User: How does a binder hold a site that mixes oily side chains with polar loop backbone? The target is a bacterial DUF3467 domain-containing protein, and the binder is a nanobody.

Target: MPDETKKKGGKRHLHIKVSDEMTGGVYSNHMVVAHTREEFFLDFMLMLPNMGTLVSRVLVSPGHMKRTLRALVDNVKRYEAKYGVIDDTVEPPTTPAGPVPTSIN

Starting nanobody: QVQLVESGGGLVQAGGSLRLSCAASGSVSNIAITGWYRQAPGKERELVAAIVLINGRTYYADSVKGRFTISRDNAKNTVYLQMNSLKPEDTAVYYCAAMLNYKSSWYWGQGTQVTVSS

This is the structural model for those sequences.
């Protein structure tokens, strides 16, 4: 989704159509990025124990990728200023019995 | 810390139905995904169904699509698996699993036995 502030920032009220299937979004806990000379691929996956699925693939130009990176960095900084530093470590599984699937990420 | 307790397992004849419950306690507001897995004797644990709690999106193994339904009751912090048209092949220990929204670790219940007789 576009940044909420930018969605309402334009004088003409930038009109962004959101399809019904996109209203709730998709959840992702893993991402892979790759590129050719012409474009980047942002592959967002949902990794579950013993299963993974691609939930979104976004293609962007190299110029847009740099702008995307800047927006992501800026927004993480704002989040951490408001709520504290993000703990991005993965905790070990805590199952008390039986085989434990490998954590995803 | 999250603890998960499954209930609702038992013996049922083929073609019958059961509803499993997974009650969560502890840091329940942090749960992002709850799922059901099953493990038959001599087989690896496999995904049955999962639900993403923030938006309700569900995922199912091909072997249970159309027969099983995962759902949630936010007020009770409980996730259900409605199992219809049960087959002997559905016989397994069923486990509830949950992932926290700011950690990518999975927590597991102790399991509940489901036995489907011919």
């Amino acid at each position: 989704m576009p940044d909420e502030t930018k969605k309402k920032g334009g004088k003409r009220h930038l009109h962004i159509k959101v399809s019904d299937e996109m209203t709730g979004g998709v959840y992702s806990n893993h991402m892979v990025v790759a590129h050719t000379r012409e474009e980047f691929f942002l592959d967002f996956m949902l990794m579950l124990p013993n299963m993974g699925t691609l939930v979104s693939r976004v293609l962007v130009s190299p110029g847009h990728m740099k702008r995307t990176l800047r927006a992501l960095v800026d927004n993480v900084k704002r989040y951490e200023a408001k709520y504290g530093v993000i703990d991005d470590t993965v905790e070990p599984p805590t199952t008390p019995a039986g085989p434990v699937p490998t954590s995803i990420n | 810390q999250v603890q998960l307790v499954e209930s609702g397992g038992g013996l049922v004849q083929a073609g019958g139905s059961l509803r499993l419950s997974c009650a969560a306690s502890g840091s329940v507001s942090n749960i992002a995904i709850t799922g059901w897995y099953r493990q038959a004797p001599g087989k690896e644990r496999e995904l049955v169904a999962a639900i993403v709690l923030i938006n309700g999106r569900t995922y199912y193994a091909d072997s249970v699509k159309g027969r099983f339904t995962i759902s949630r009751d936010n007020a009770k912090n409980t996730v259900y698996l409605q199992m219809n048209s049960l087959k002997p092949e559905d016989t397994a220990v069923y486990y509830c699993a949950a992932m926290l929204n700011y950690k990518s670790s999975w927590y597991w219940g102790q399991g509940t036995q489901v036995t489907v007789s011919s």

Model: It has to cover the oily groups while replacing the hydrogen bonds that the backbone would make with water. Here target Y27, L46, L48 and P49 offer packing surface, and the loop around target G24 and G25 offers backbone. All structures and rankings that follow are computed, and none is confirmed by experiment. Numbering runs sequentially along each chain, not by an antibody scheme, and mutated positions are always the nanobody's.

User: The first round changes CDR3: M to F at position 99, S to Q at position 104 and S to K at position 105. The methionine rests against target Y27, and the serines graze target N105 and E91, respectively.

Model: It ranks about the same, so the starting design stays. The phenylalanine meets target N29 and the glutamine target V90, but binder K103 loses its salt bridge to target E91. Gains and losses may cancel.

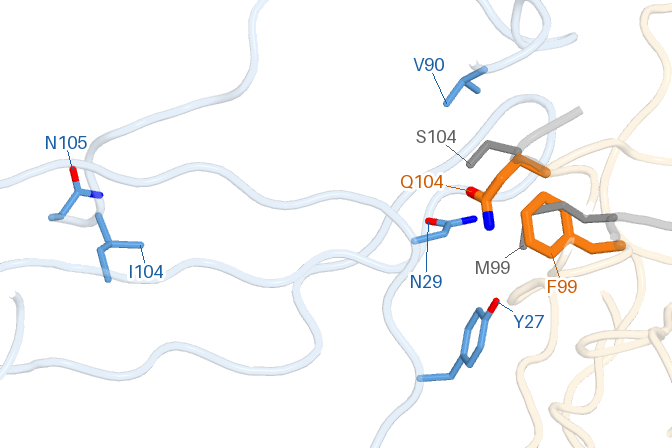
M to F at position 99 and S to Q at position 104 near target Y27, N29 and V90, with old side chains gray, new ones orange and target residues blue. In every panel, a dashed line is a polar contact in that particular model; some don't hold up in repeat predictions, and the text doesn't count them.

User: What about A to E at position 50, in CDR2, with S to D at position 104? The alanine just reaches target L48, and the serine target N105.

Model: That ranks far worse, with no reliable placement of the nanobody. A charge beside an oily leucine could be costly, since it sheds water without finding a partner.

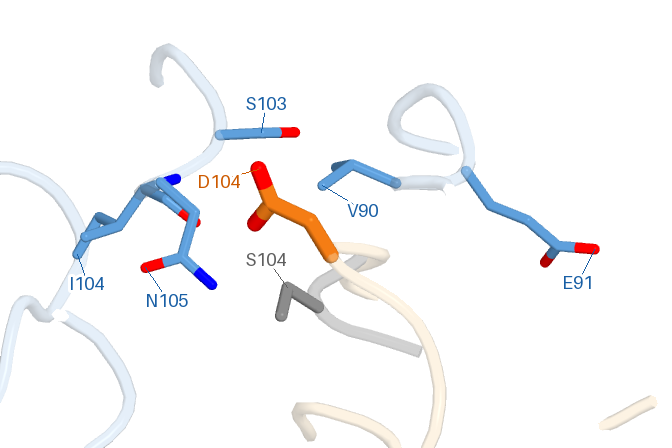
S to D at position 104, overlaid on the earlier pose, near target V90, E91 and N105.

User: Next are I to H at position 33, in CDR1, and Y to A at position 107, in CDR3. The isoleucine sits against target Y27 and L48, while the tyrosine brushes target E91.

Model: The pair ranks far worse, and its docking is uncertain. Polar histidine may be a poor substitute for a branched hydrocarbon on that oily patch.

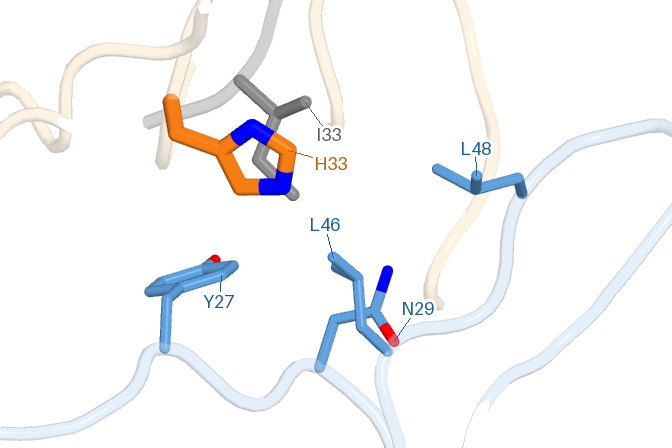
I to H at position 33 beside target Y27, L46 and L48.

User: Take A to I at position 32, S to T at position 105 and W to E at position 106. The alanine touches target Y27, the serine skims target E91, and the tryptophan covers target L48 and P49.

Model: This ranks worse. The pose shifts, and although the isoleucine still meets target Y27, the glutamate hardly reaches target P49. Losing the tryptophan's broad nonpolar face is a likely cost.

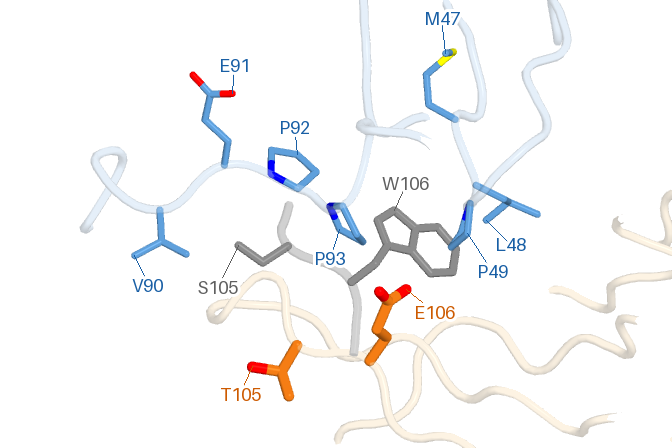
W to E at position 106 and S to T at position 105 near target L48, P49 and E91.

User: And A to T at position 32, M to N at position 99 and Y to K at position 107? The first two contact target Y27, and the tyrosine lightly touches target E91.

Model: The variant ranks worse and has no dependable pose. Two more polar side chains beside the target's aromatic ring may suit it poorly.

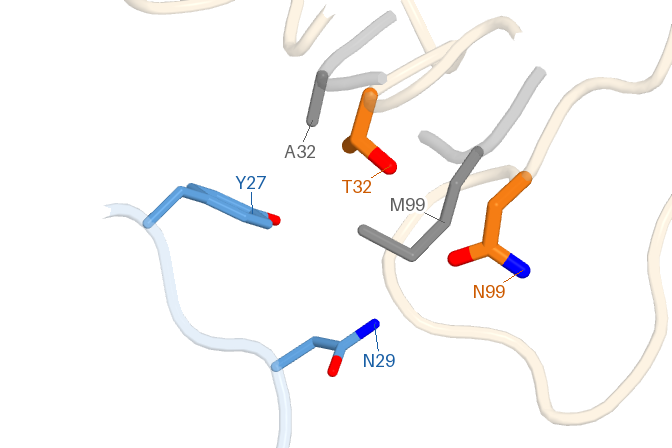
A to T at position 32 and M to N at position 99 near target Y27 and N29.

User: Now R to E at position 57, in CDR2, and S to P at position 105. The arginine hydrogen-bonds to the backbone of target E21 and G25, and the serine grazes target E91.

Model: The ranking is essentially unchanged, and neither mutation is kept. In a shifted pose, the glutamate lies against target V26 and bonds to the backbone of target Y27, while binder K103 loses target E91. Backbone offers both donors and acceptors, which may explain why a charge reversal is tolerated.

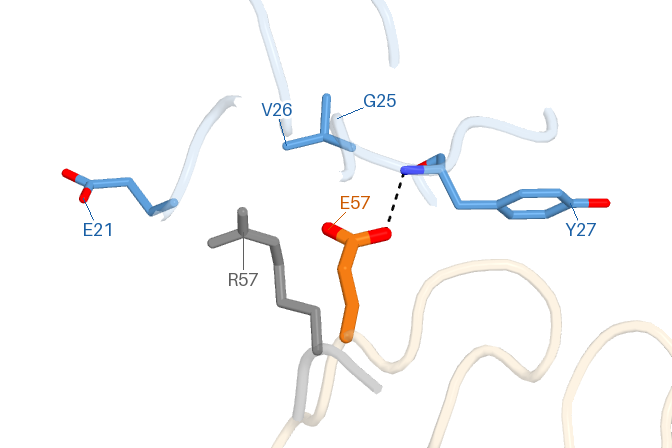
R to E at position 57 beside target E21, G25, V26 and Y27.

User: How about S to K at position 105, at the edge of target E91, and W to L at position 106, over target L48 and P49?

Model: Far worse is how it ranks, with no trustworthy pose. The lysine also appeared in the neutral first round, so suspicion falls on the leucine, which is oily but much smaller than tryptophan.

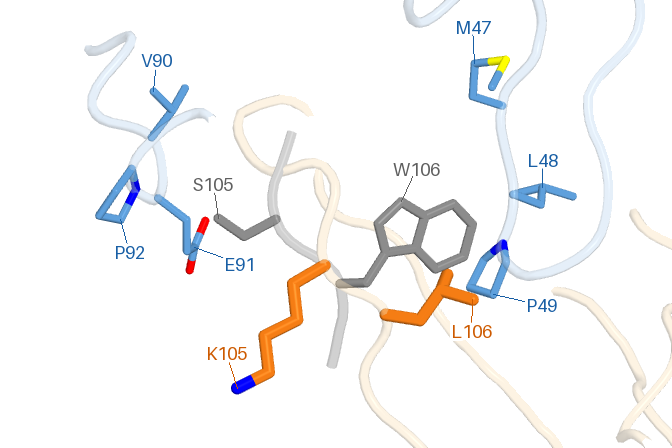
W to L at position 106 and S to K at position 105 near target L48, P49 and E91.

User: Consider M to Q at position 99, Y to G at position 102 and W to Y at position 106. The old residues contact target Y27, D87 (faintly), and L48 with P49, respectively.

Model: Together they rank worse, and the complex is poorly defined. A smaller ring may not replace tryptophan, though the glutamine or a more flexible loop could also be responsible.

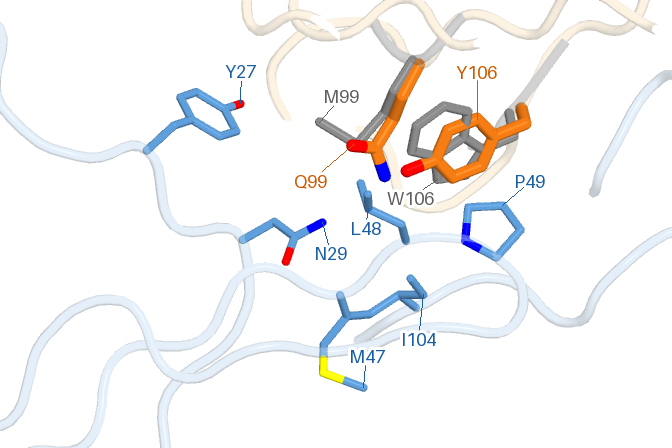
W to Y at position 106 and M to Q at position 99, overlaid on the earlier pose, near target Y27, L48 and P49.

User: What of Y to A at position 102 and S to D at position 104? They make only glancing contact, with target D87 and N105 respectively.

Model: This ranks better and becomes the best design so far. The alanine skims target D87 and T89, and the aspartate target N29 and V90. Binder K103 gains a backbone-to-backbone hydrogen bond with target E91, so the benefit may lie in how the loop sits. It also suggests that the glutamate at position 50 was the trouble in round two.

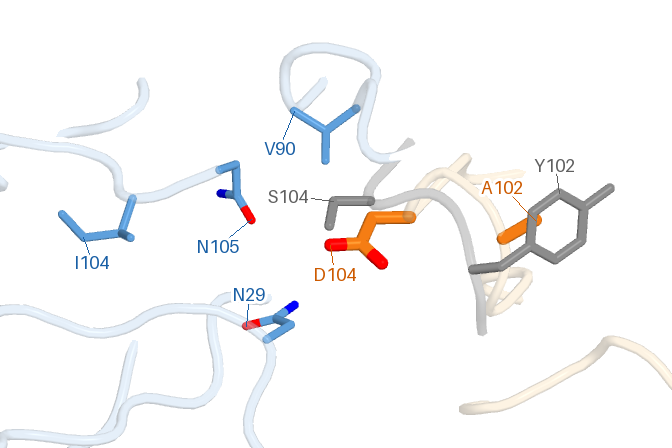
S to D at position 104 and Y to A at position 102, with target N29, V90 and N105.

User: From there, try M to N at position 99 and D to H at position 104. The methionine lies against target Y27, and the aspartate brushes target N29 and V90.

Model: The result ranks far worse. The histidine keeps those light contacts, but the asparagine only grazes target N29. Binder Y107 gains a hydrogen bond to target E91, while binder K103 loses its backbone bond there. Reduced packing at position 99 may contribute.

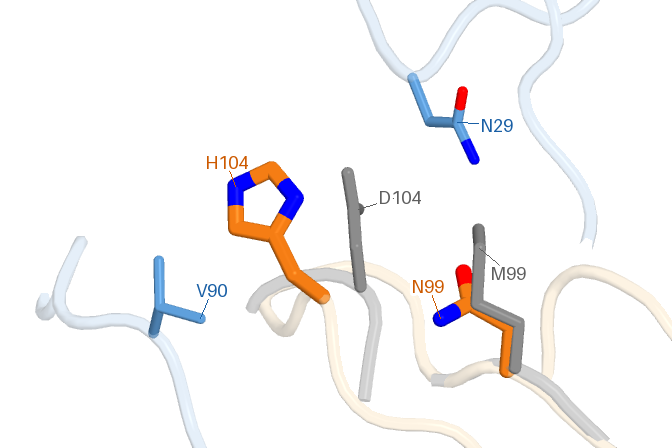
D to H at position 104 and M to N at position 99 near target N29 and V90, with the old binder overlaid on the new pose.

User: Next come K to M at position 103, D to P at position 104 and S to G at position 105. The lysine forms a salt bridge with target D87 and hydrogen bonds with target T89 and E91. The other two skim target N29, V90 and E91.

Model: These rank worse. The pose moves, bringing the methionine against target V90 and the proline against target P93. That packing apparently fails to repay the lost polar contacts, and proline and glycine may also reshape the loop.

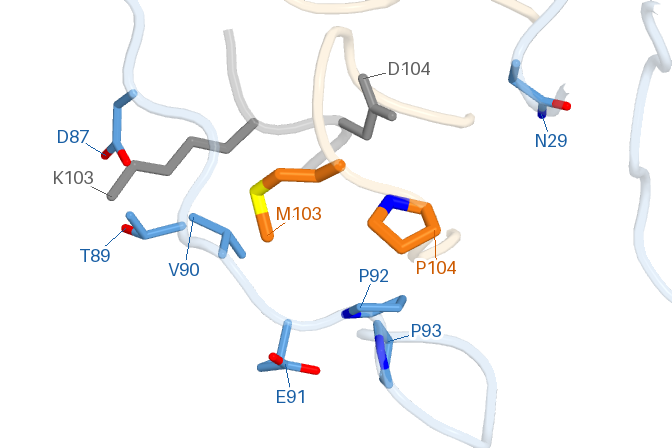
K to M at position 103 and D to P at position 104 near target D87, T89, V90, E91 and P93.

User: And M to L at position 99, against target Y27, with K to V at position 103, which bonds to target D87, T89 and E91?

Model: It ranks worse. In an altered pose, the leucine only brushes target Y27 and N29, and the valine makes no lasting contact. Both may lack the necessary reach.

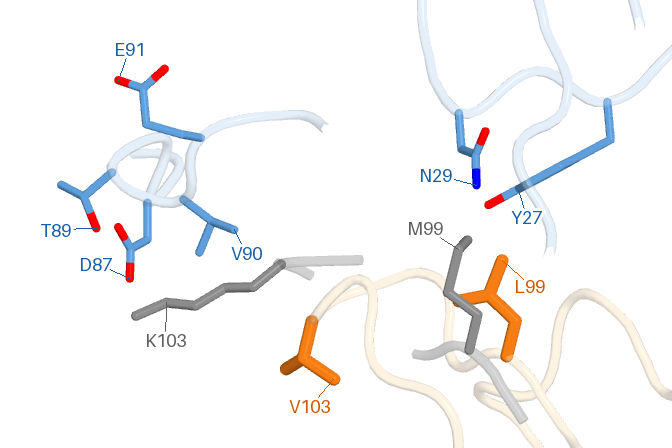
K to V at position 103 and M to L at position 99 near target Y27, N29, D87 and E91.

User: Take N to A at position 55, in CDR2, and N to Q at position 101, in CDR3. The first hydrogen-bonds to the backbone of target G24 and G25, and the second grazes target Y27.

Model: This pair ranks worse. The glutamine keeps the light contact, but the alanine merely skims the glycines. A methyl group cannot make the amide's hydrogen bonds, which is the likely cost.

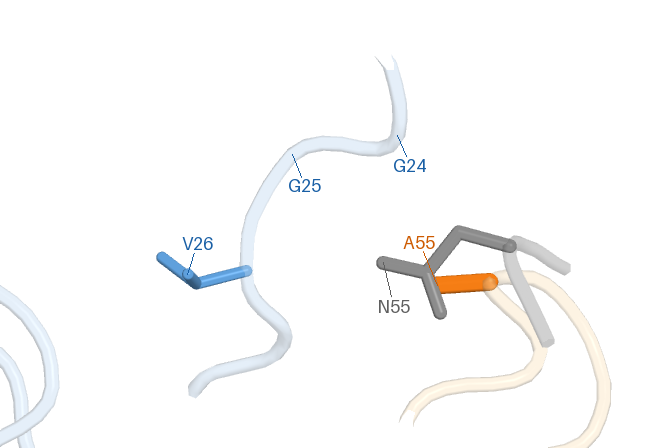
N to A at position 55 beside target G24, G25 and V26.

User: What about M to Y at position 99 and N to A at position 101? The methionine rests on target Y27, which the asparagine just touches.

Model: They rank better, giving a new best design so far. The pose shifts, with the tyrosine against target N29 and the alanine still brushing target Y27. A flat ring may suit the target's amide, though phenylalanine reached it earlier without a net gain. Binder K103 loses its salt bridge to target D87 and its backbone bond to target E91, so those appear dispensable in this pose.

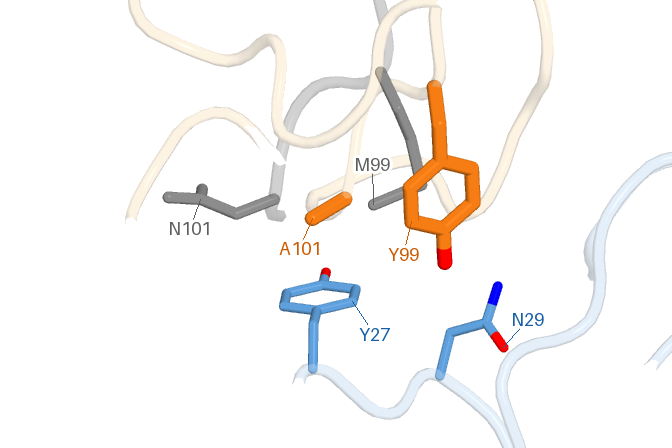
M to Y at position 99 and N to A at position 101 near target Y27 and N29.

User: Now I to M at position 33, Y to R at position 99 and D to E at position 104. The isoleucine contacts target Y27 and L48, the tyrosine meets target N29, and the aspartate has no stable partner.

Model: The ranking is far worse, and no pose is credible. Putting flexible chains in place of two compact, more rigid packing groups may undo the fit.

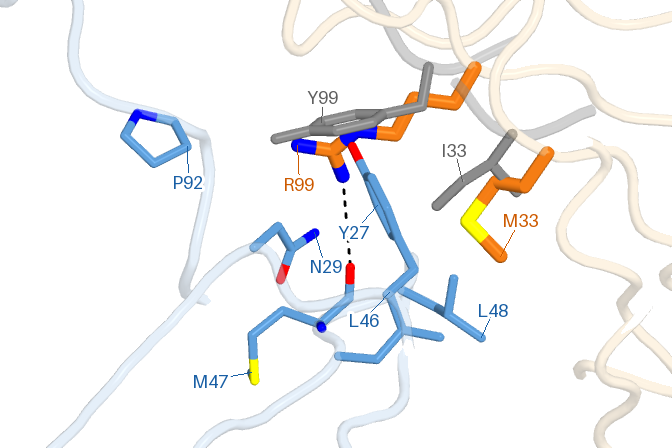
I to M at position 33 and Y to R at position 99 near target Y27, N29 and L48.

User: How do N to K at position 55, K to M at position 103 and S to L at position 105 fare? The asparagine bonds to the backbone of target G24 and G25, the lysine grazes target V90, and the serine has no regular contact.

Model: They rank worse. The new lysine lies against target G24 without the hydrogen bonds, and the other two find no lasting partner. As with alanine, the missing amide is a plausible cause.

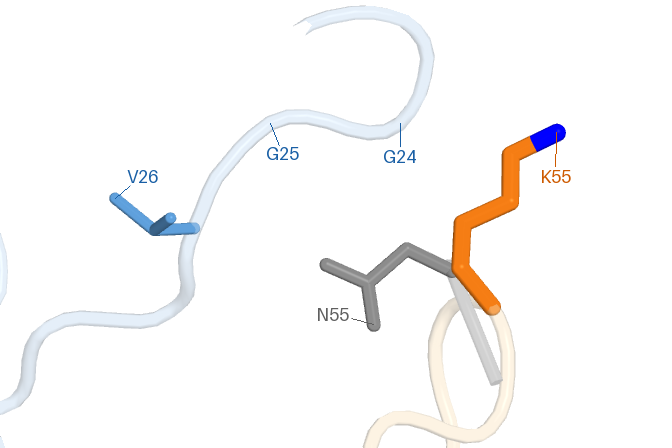
N to K at position 55 beside target G24, G25 and V26.

User: Consider A to E at position 32, R to A at position 57 and Y to S at position 59. These touch target Y27, the backbone of target G25, and target L46, respectively.

Model: That combination ranks far worse. The glutamate gains a hydrogen bond to target Y27, but the shortened side chains lose hold of the target, the pose shifts, and binder N55 loses its bond to target G24. One new bond probably cannot offset so much lost CDR2 contact.

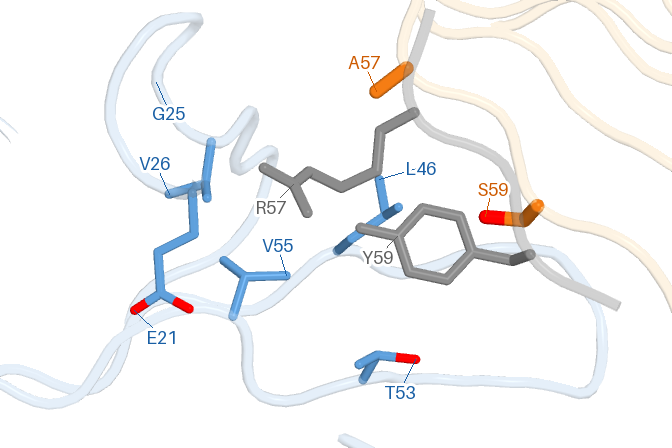
R to A at position 57 and Y to S at position 59 near target G25, V26 and L46.

User: And T to V at position 34, V to T at position 52 and L to D at position 100? Only the valine, in CDR2, has a steady contact, with target Y27.

Model: This ranks better, and all three are kept. The threonine, similar in shape to valine, meets target Y27 and L46, and binder I33 now reaches target L46 too. The other two remain out of steady contact, so any effect of theirs is probably indirect, and no single mutation can take the credit.

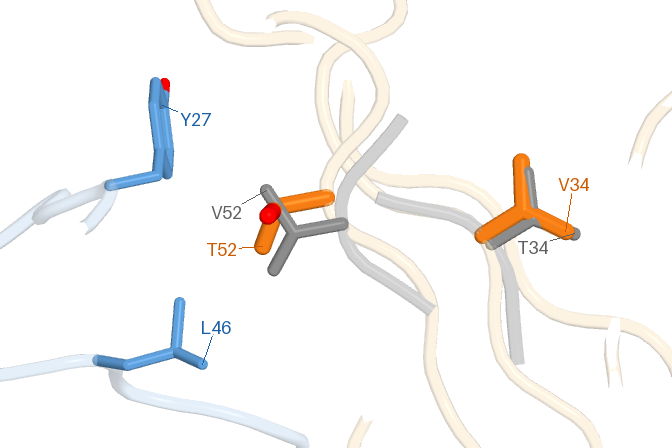
V to T at position 52 and T to V at position 34, with target Y27 and L46.

User: Which design is best overall, and what does this target want?

Model: That last one, which carries V34, T52, Y99, D100, A101, A102 and D104. It ranks far better than the start, though its predicted interface is only moderately confident.

Final nanobody: QVQLVESGGGLVQAGGSLRLSCAASGSVSNIAIVGWYRQAPGKERELVAAITLINGRTYYADSVKGRFTISRDNAKNTVYLQMNSLKPEDTAVYYCAAYDAAKDSWYWGQGTQVTVSS

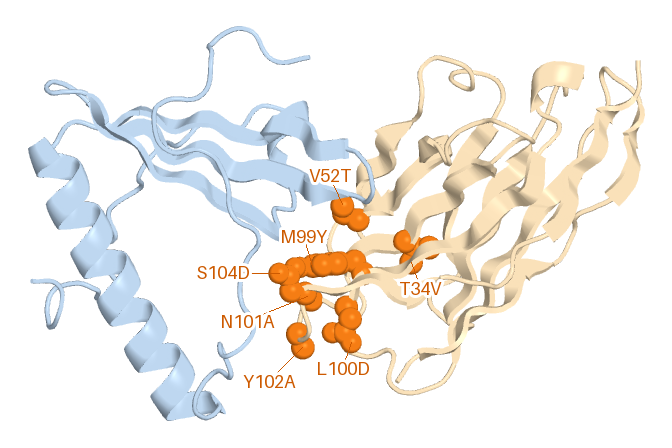
The whole final complex, with the target pale blue, the binder pale orange and side chains that differ from the start as orange spheres.

The predictions favor close nonpolar packing bordered by hydrogen bonds to backbone. Around target Y27, L46 and L48, they favor a small residue at binder position 32, isoleucine at 33, a compact branched residue at 52 and an aromatic at 59. Target L48 and P49 suit the broad ring of binder W106, supported by binder Y37, L47 and W108 in the framework, which were never varied. Target N29 suits tyrosine at position 99. The target's G24 and G25 loop suits asparagine at 55 and a long polar side chain at 57.

They disfavor charge at position 50, smaller side chains at 106, asparagine, glutamine or arginine at 99, replacing binder I33 or N55, and trimming 57 and 59 together. Every round combined mutations, so each of these single-position preferences is an inference.